Researcher: The target is a diadenosine tetraphosphate (Ap4A) hydrolase, or another HIT family hydrolase, from Marinomonas fungiae: MFELDAVLERDSVWVGDFPLCQLRLINNRKAPWFILVPKCEEVEEIHHLDQEERVQLMAESCLVAETMQDIFSPDKLNVAAIGNKVRQLHLHHVARFESDECWPEPVWGKMTQEVYSEEELASILQKVTGLLADDLVTAYK

The starting minibinder is: MPELYLNRLHGGQSLVIVGDRPFVILPDGRAVPVEDLAAAGVPPEETRILEKLAELLSAEDLPVQDDEPYVRLAERLAR

Computed backbone of the complex, before any changes:
Amino acid sequence: MFELDAVLERDSVWVGDFPLCQLRLINNRKAPWFILVPKCEEVEEIHHLDQEERVQLMAESCLVAETMQDIFSPDKLNVAAIGNKVRQLHLHHVARFESDECWPEPVWGKMTQEVYSEEELASILQKVTGLLADDLVTAYK
Amino acid sequence: MPELYLNRLHGGQSLVIVGDRPFVILPDGRAVPVEDLAAAGVPPEETRILEKLAELLSAEDLPVQDDEPYVRLAERLAR
Repeated sequence: MFELDAVLERDSVWVGDFPLCQLRLINNRKAPWFILVPKCEEVEEIHHLDQEERVQLMAESCLVAETMQDIFSPDKLNVAAIGNKVRQLHLHHVARFESDECWPEPVWGKMTQEVYSEEELASILQKVTGLLADDLVTAYK
Repeated sequence: MPELYLNRLHGGQSLVIVGDRPFVILPDGRAVPVEDLAAAGVPPEETRILEKLAELLSAEDLPVQDDEPYVRLAERLAR
């Protein structure tokens, strides 16, 4: 049975489910930051997925990236699997701006957390799920 | 002087808001009101996505553009 890691659950907000992954928003208002978590047992690395799952992961990742480009118009997207603290596979997508706190450095291990207000969360979730309405199987309200 | 708010989109277009009216700058450079995208030859699926985006975003969601070409564009679109 798939179970989301407790740290990922604590530090992020559910956005919706794609066919393969949960889409979640990392609760840090300093940068729009989403993760895809494949709903697969005991998967820690991309190569643990089978070929069809890897293709599906990439398709879902590109939908997230396109949505983030349209909503946030970032200077760059950073896409990565790190996993040194939380071993469950989660693919990060971070909107980066030349004005952000860490530019040009990666955010991992460097960007400090500032949580969203309820109003900020509702707004960002509505925009993301609105654009992904035809792609998410289930979604935040 | 009217302000112009602009997002660059993944498909090479830009969503533009001037005076609370949404426009799309097409890859060929034309600035088209969102309600006229179909008449401008934008395919139906792309039109639907751009209309949805224009509904979801407002001026507060987009950065202001004040470089010279955008100032001239804002003045033209505000007429």

Modeller: Every structure and binding effect here is a computed estimate that only experiments could confirm.

Researcher: The first mutant has isoleucine in place of Leu56, a binder helix residue resting against the target's Gly130 and Leu131. Is that beneficial, detrimental or neutral?

Modeller: Strongly detrimental, by prediction. No reliable bound arrangement emerges. Isoleucine branches right beside the backbone, which may suit both the helix and this close fit poorly. The starting design stays as the reference, our basis for comparison.

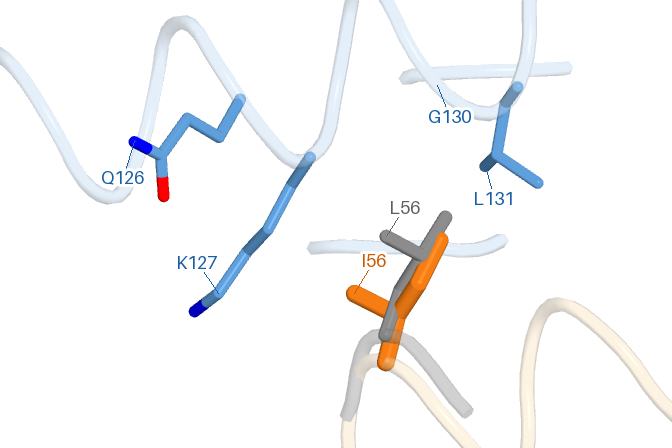
Isoleucine in place of binder Leu56 near target Gln126, Lys127, Gly130 and Leu131, with the old side chain gray, the new one orange and target residues blue. These views use one predicted model apiece and draw its polar contacts as dashes; the text counts only contacts that most of the models share.

Researcher: Binder Asn7, on a strand, hydrogen-bonds to the backbone of target Asp70 and Ile71 and touches Ser73. If I skip arginine in its place, do I miss a better binder?

Modeller: No, predicted binding declines, and the placement becomes uncertain. Asparagine's short amide probably reaches those backbone groups in a way that long, flexible arginine cannot.

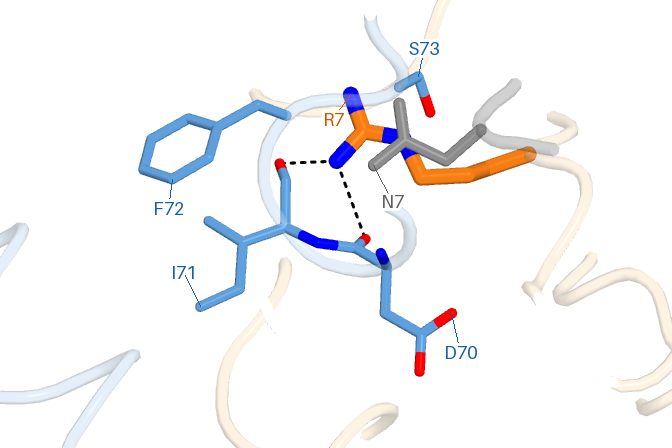
Arginine in place of binder Asn7, with target Asp70, Ile71, Phe72 and Ser73.

Researcher: Binder Asp61, in a loop, forms a salt bridge with target Lys127. Does leucine in its place impair binding?

Modeller: Yes, modelled binding is impaired, with no dependable docking. Leucine has no charge to pair with the lysine, which likely explains the loss.

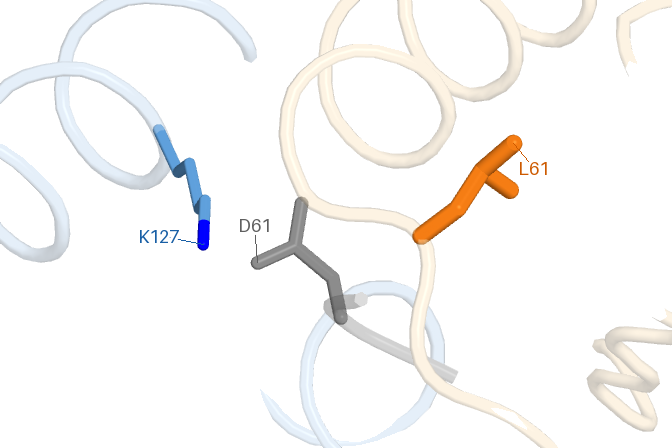
Leucine in place of binder Asp61, laid onto the reference pose beside target Lys127.

Researcher: Would you expect alanine in place of Leu56, the binder's contact with target Gly130 and Leu131, to loosen its hold?

Modeller: Yes, the predicted hold loosens greatly, and the complex is no longer well defined. Alanine is probably too short to cover that patch. Together with isoleucine, this suggests that both reach and shape matter.

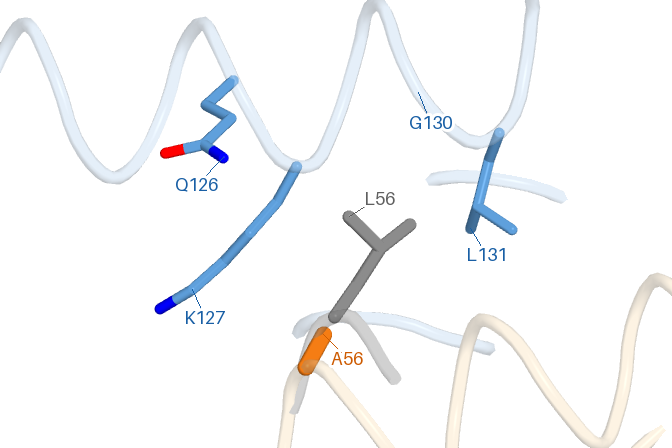
Alanine in place of binder Leu56, laid onto the reference pose with target Gln126, Lys127, Gly130 and Leu131.

Researcher: The binder's loop residue His10 lies against target Glu66, Gln69 and Asp70, hydrogen-bonding to Asp70 through both backbone and side chain. How would you label asparagine in its place?

Modeller: Highly detrimental in the prediction, which finds no convincing binding position. Asparagine can still donate hydrogen bonds, so the ring's breadth and geometry may be what this spot needs.

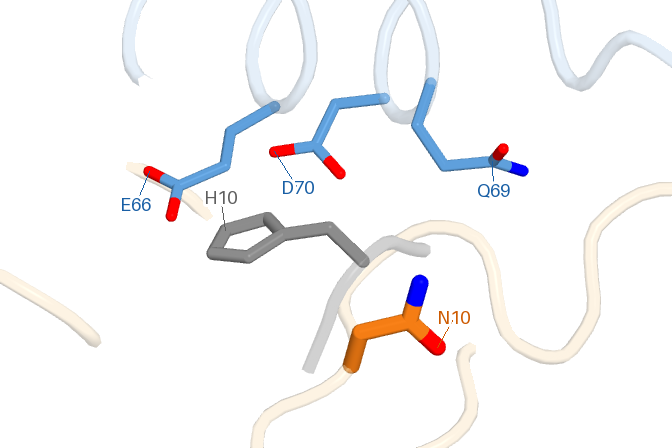
Asparagine in place of binder His10, laid onto the reference pose with target Glu66, Gln69 and Asp70.

Researcher: Leu9, on the binder's strand, leans on target Asp70. Would leaving out phenylalanine in its place cost me a better binder?

Modeller: No, computed binding falls sharply, and the binder's position is unresolved. A rigid ring may fit badly amid the hydrogen bonds made by its neighbours.

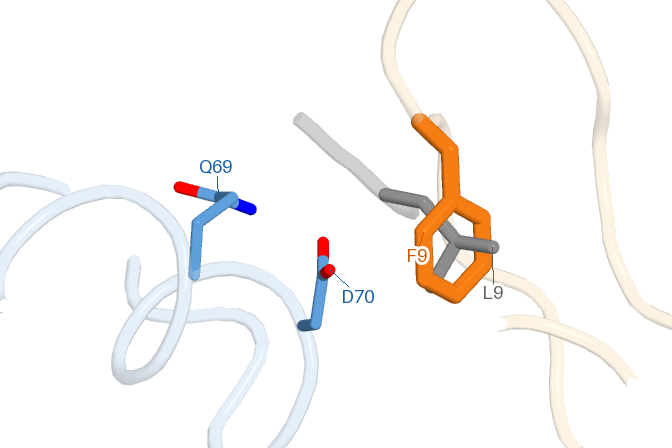
Phenylalanine in place of binder Leu9, laid onto the reference pose with target Gln69 and Asp70.

Researcher: Does tyrosine in place of Leu9, at that same contact with target Asp70, impair binding?

Modeller: Yes, severely, the prediction says, again without a trustworthy complex. A hydroxyl could in principle bond to aspartate, but it apparently cannot make up for the ring's shape.

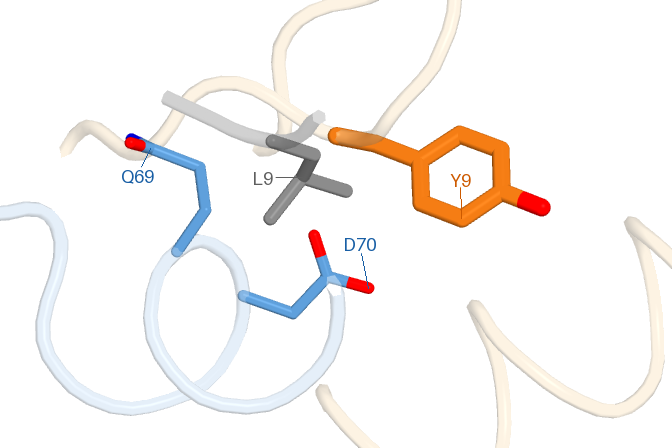
Tyrosine in place of binder Leu9, laid onto the reference pose with target Gln69 and Asp70.

Researcher: Ile49, in the binder's helix, has no consistent contact with the target. Would arginine in its place loosen the hold?

Modeller: No, it is predicted to tighten it greatly. Arg49 forms a salt bridge with target Asp70. Its length and positive charge seem to let the helix grip a residue that the binder's strand and loop already hold. This mutant becomes the reference.

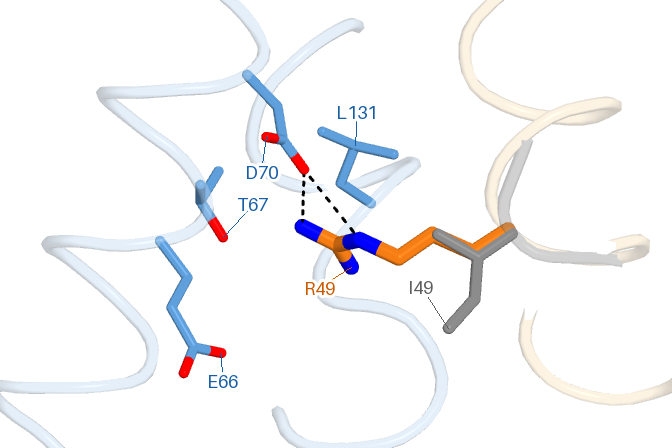
Arginine in place of binder Ile49, with target Glu66, Thr67, Asp70 and Leu131.

Researcher: Then take methionine in place of Arg49, the new partner of target Asp70. Beneficial, detrimental or neutral?

Modeller: Detrimental, as modelled. Methionine only grazes Asp70, and binder Leu56 loses a contact with target Lys127. Methionine is long but uncharged, so reach alone appears insufficient. Arg49 stays.

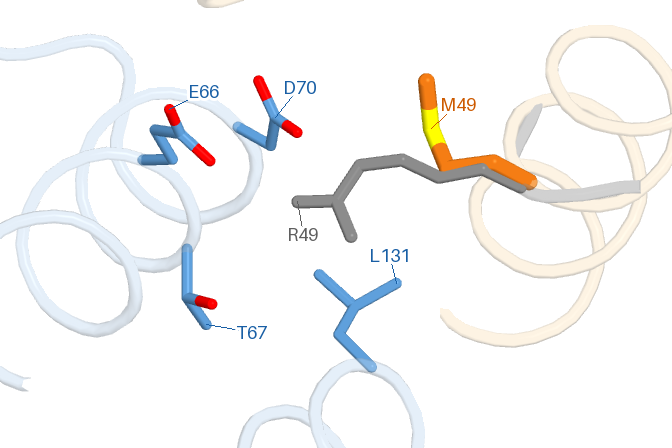
Methionine in place of binder Arg49, with target Glu66, Thr67, Asp70 and Leu131.

Researcher: Gly19 sits in a binder loop with no lasting target contact. I'm tempted to drop glutamate in its place from the panel. Would I miss a better binder?

Modeller: Yes, keep it; it is predicted to bind better. Glu19 makes no steady contact either, though binder Leu57 now also touches target Ile71. The effect may be indirect, and the contacts don't establish a cause. The reference now carries Glu19 and Arg49.

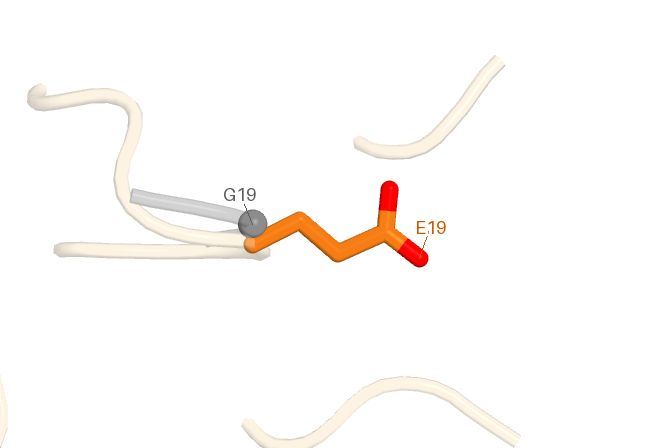
Glutamate in place of binder Gly19, with no target residue close enough to draw.

Researcher: Leu53, in the binder's helix, nestles against target Asp70 and Leu131. Does phenylalanine in its place impair binding?

Modeller: Yes, predicted binding suffers badly. The ring keeps both contacts and adds target Ile71, while binder Glu60 gains a hydrogen bond to target Ser123 and a salt bridge with Lys127. But binder Asn7 loses target Ser73, and binder Leu57 loses target Ile71 and Lys127. The extra bulk seems to shift the interface at a cost the new contacts don't repay.

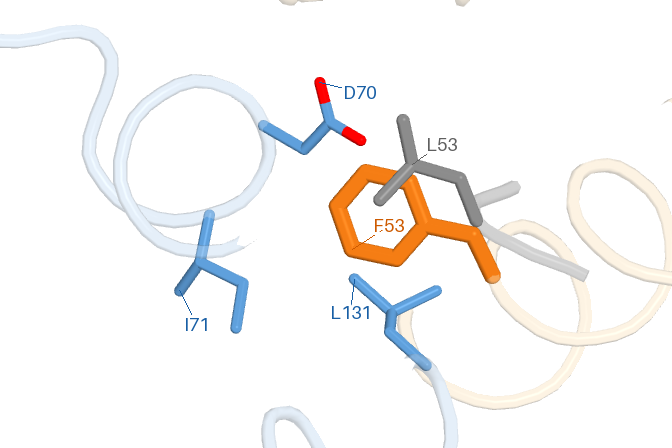
Phenylalanine in place of binder Leu53, with target Asp70, Ile71 and Leu131.

Researcher: Lys52, on the same binder helix, lies against target Gly130. Would you expect alanine in its place to loosen the hold?

Modeller: Yes, the modelled hold loosens. Ala52 has no steady contact with the target. Glycine leaves its backbone exposed, and lysine's long side chain probably covers it where a methyl group falls short.

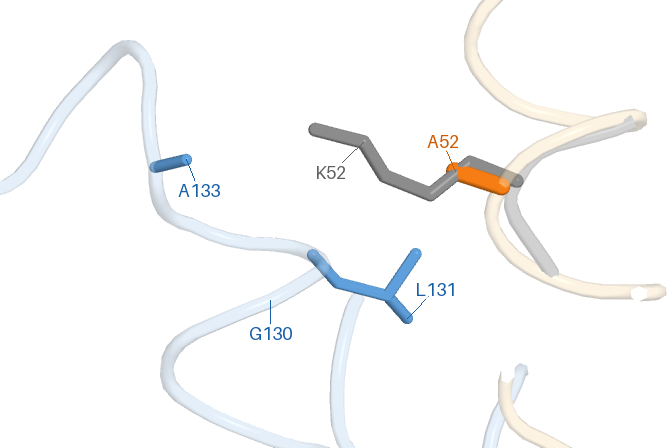
Alanine in place of binder Lys52, with target Gly130, Leu131 and Ala133.

Researcher: What label goes on methionine in place of Leu62, a binder loop residue with no regular target contact?

Modeller: Beneficial, according to the prediction. Met62 stays off the target too, so contacts don't explain the gain. It might influence the loop that carries Asp61, but that is a guess. Met62 joins the reference.

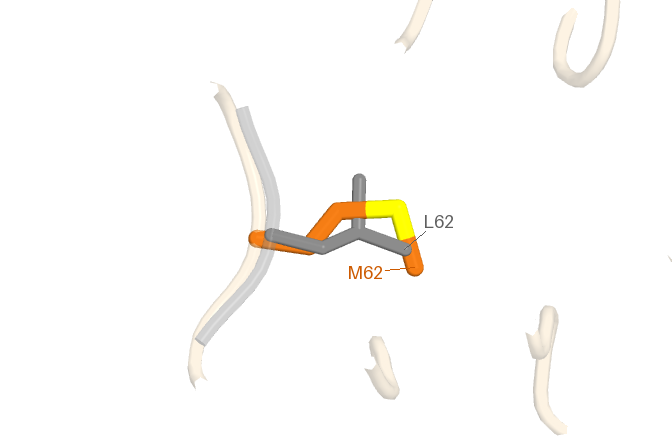
Methionine in place of binder Leu62, with no target residue close enough to draw.

Researcher: In this reference, binder Leu9 still rests on target Asp70. Would passing over serine in its place mean missing a better binder?

Modeller: No, expected binding drops steeply, and no credible docking remains. Serine is small and polar, so simply making room or offering a hydroxyl doesn't seem to serve this position.

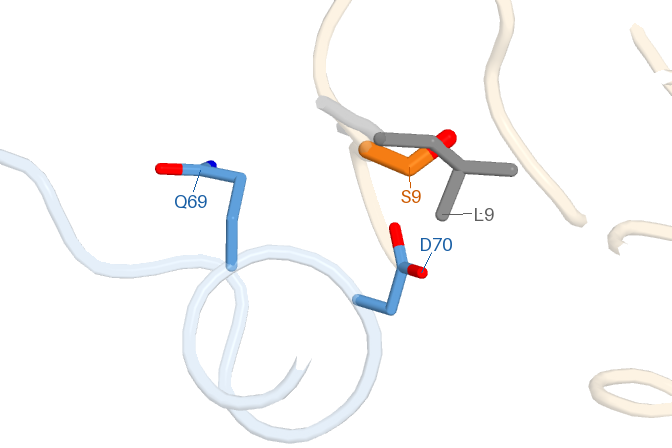
Serine in place of binder Leu9, with target Gln69 and Asp70.

Researcher: With Glu19, Arg49 and Met62 now in the binder, does phenylalanine in place of Leu9, against target Asp70, impair binding?

Modeller: Yes, the computed penalty is again large. This time the complex is defined and Phe9 touches Asp70, so making that contact is evidently not enough.

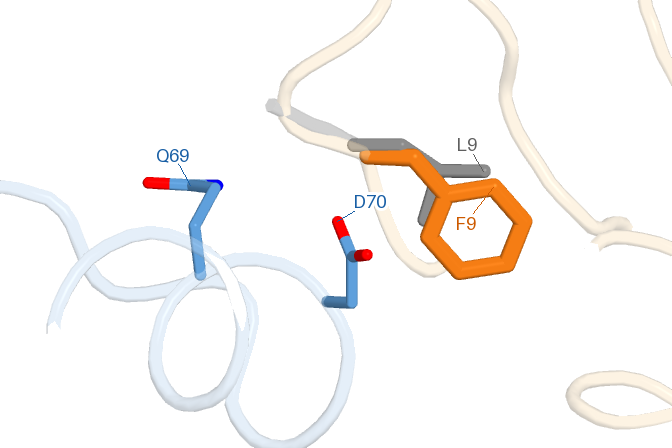
Phenylalanine in place of binder Leu9 in the updated design, with target Gln69 and Asp70.

Researcher: Would methionine in place of Leu9, a similarly sized side chain facing target Asp70, loosen the hold?

Modeller: Yes, by a wide margin in the prediction, although Met9 still meets Asp70. Hydrophobic character alone seems insufficient; leucine's branched shape may matter.

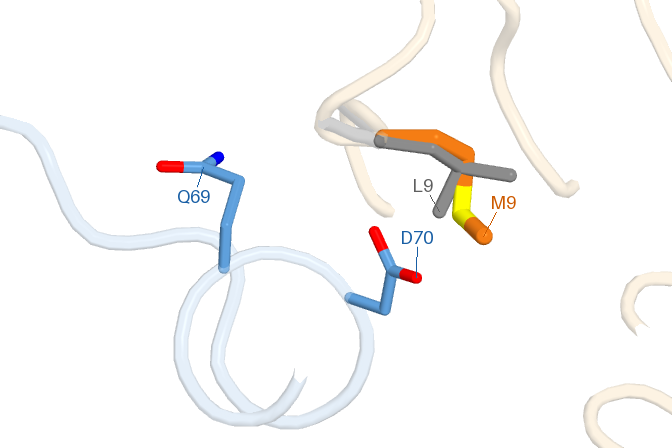
Methionine in place of binder Leu9, with target Gln69 and Asp70.

Researcher: And how do you label valine in place of Leu9, at that contact with target Asp70?

Modeller: Detrimental, though the predicted loss is milder than with the other replacements. Val9 keeps the contact. A compact, branched, nonpolar side chain may come closest to leucine's fit, though the contacts don't explain the difference.

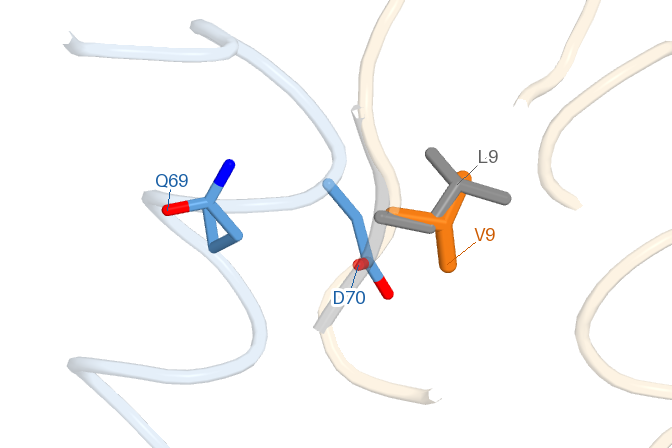
Valine in place of binder Leu9, with target Gln69 and Asp70.

Researcher: Binder Asp61 still pairs with target Lys127. If I set aside phenylalanine in its place, do I miss a better binder?

Modeller: No, predicted binding is much weaker. Phe61 finds no stable contact, and binder Leu57 loses target Ile71. As with leucine here, a nonpolar group appears unable to replace the charge pair.

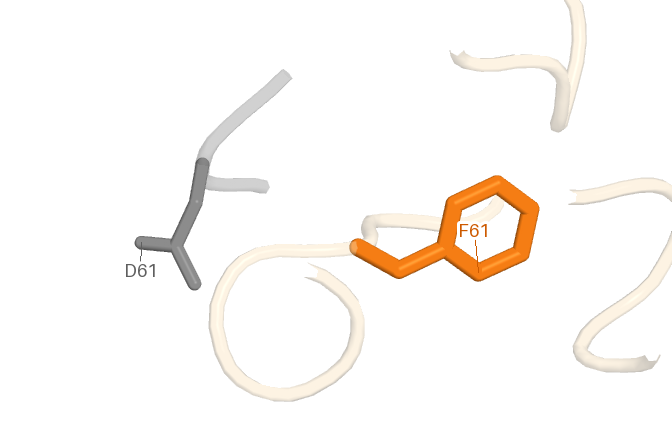
Phenylalanine in place of binder Asp61, with the earlier binder laid onto the new pose and no target residue close enough to draw.

Researcher: Which design comes out best overall?

Modeller: The one with glutamate in place of Gly19, arginine in place of Ile49 and methionine in place of Leu62. It has a confidently modelled interface and is predicted to bind far better than the start: MPELYLNRLHGGQSLVIVEDRPFVILPDGRAVPVEDLAAAGVPPEETRRLEKLAELLSAEDMPVQDDEPYVRLAERLAR

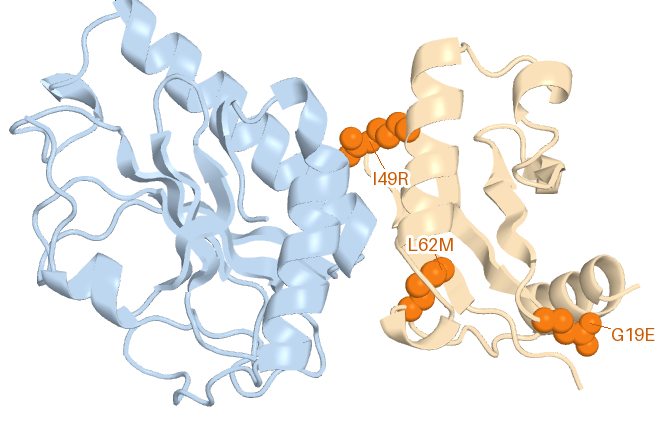
The whole final complex, with the target pale blue, the binder pale orange and the side chains that differ from the start as orange spheres.

Researcher: What does this target want from a binder?

Modeller: The predictions favor a grip on two helical stretches. On the first, target Asp70 is the hub. The binder meets it with a long positive side chain at Arg49, a hydrogen-bonding ring at His10 and leucines at 9 and 53. Binder Asn7 offers a short amide to the backbone of target Asp70 and Ile71, while the backbone of binder Arg8 bonds to target Gln69 and Ser73.

On the second, target Lys127, Gly130 and Leu131 are covered by binder Leu53, Leu56 and Leu57. Binder Lys52 needs its reach, and in the final design it hydrogen-bonds to the backbone of target Gly130 and touches Leu131. Binder Asp61 supplies the negative charge for target Lys127. Away from the interface, binder Glu19 and Met62 are favored for reasons that remain unclear.

The predictions argue against aromatic rings at binder positions 9 and 53, shrinking 10, 52 or 56, arginine at 7, and nonpolar side chains at 49 or 61. Even conservative swaps of Leu9 and Leu56 fare poorly, so shape appears to matter there as much as hydrophobicity.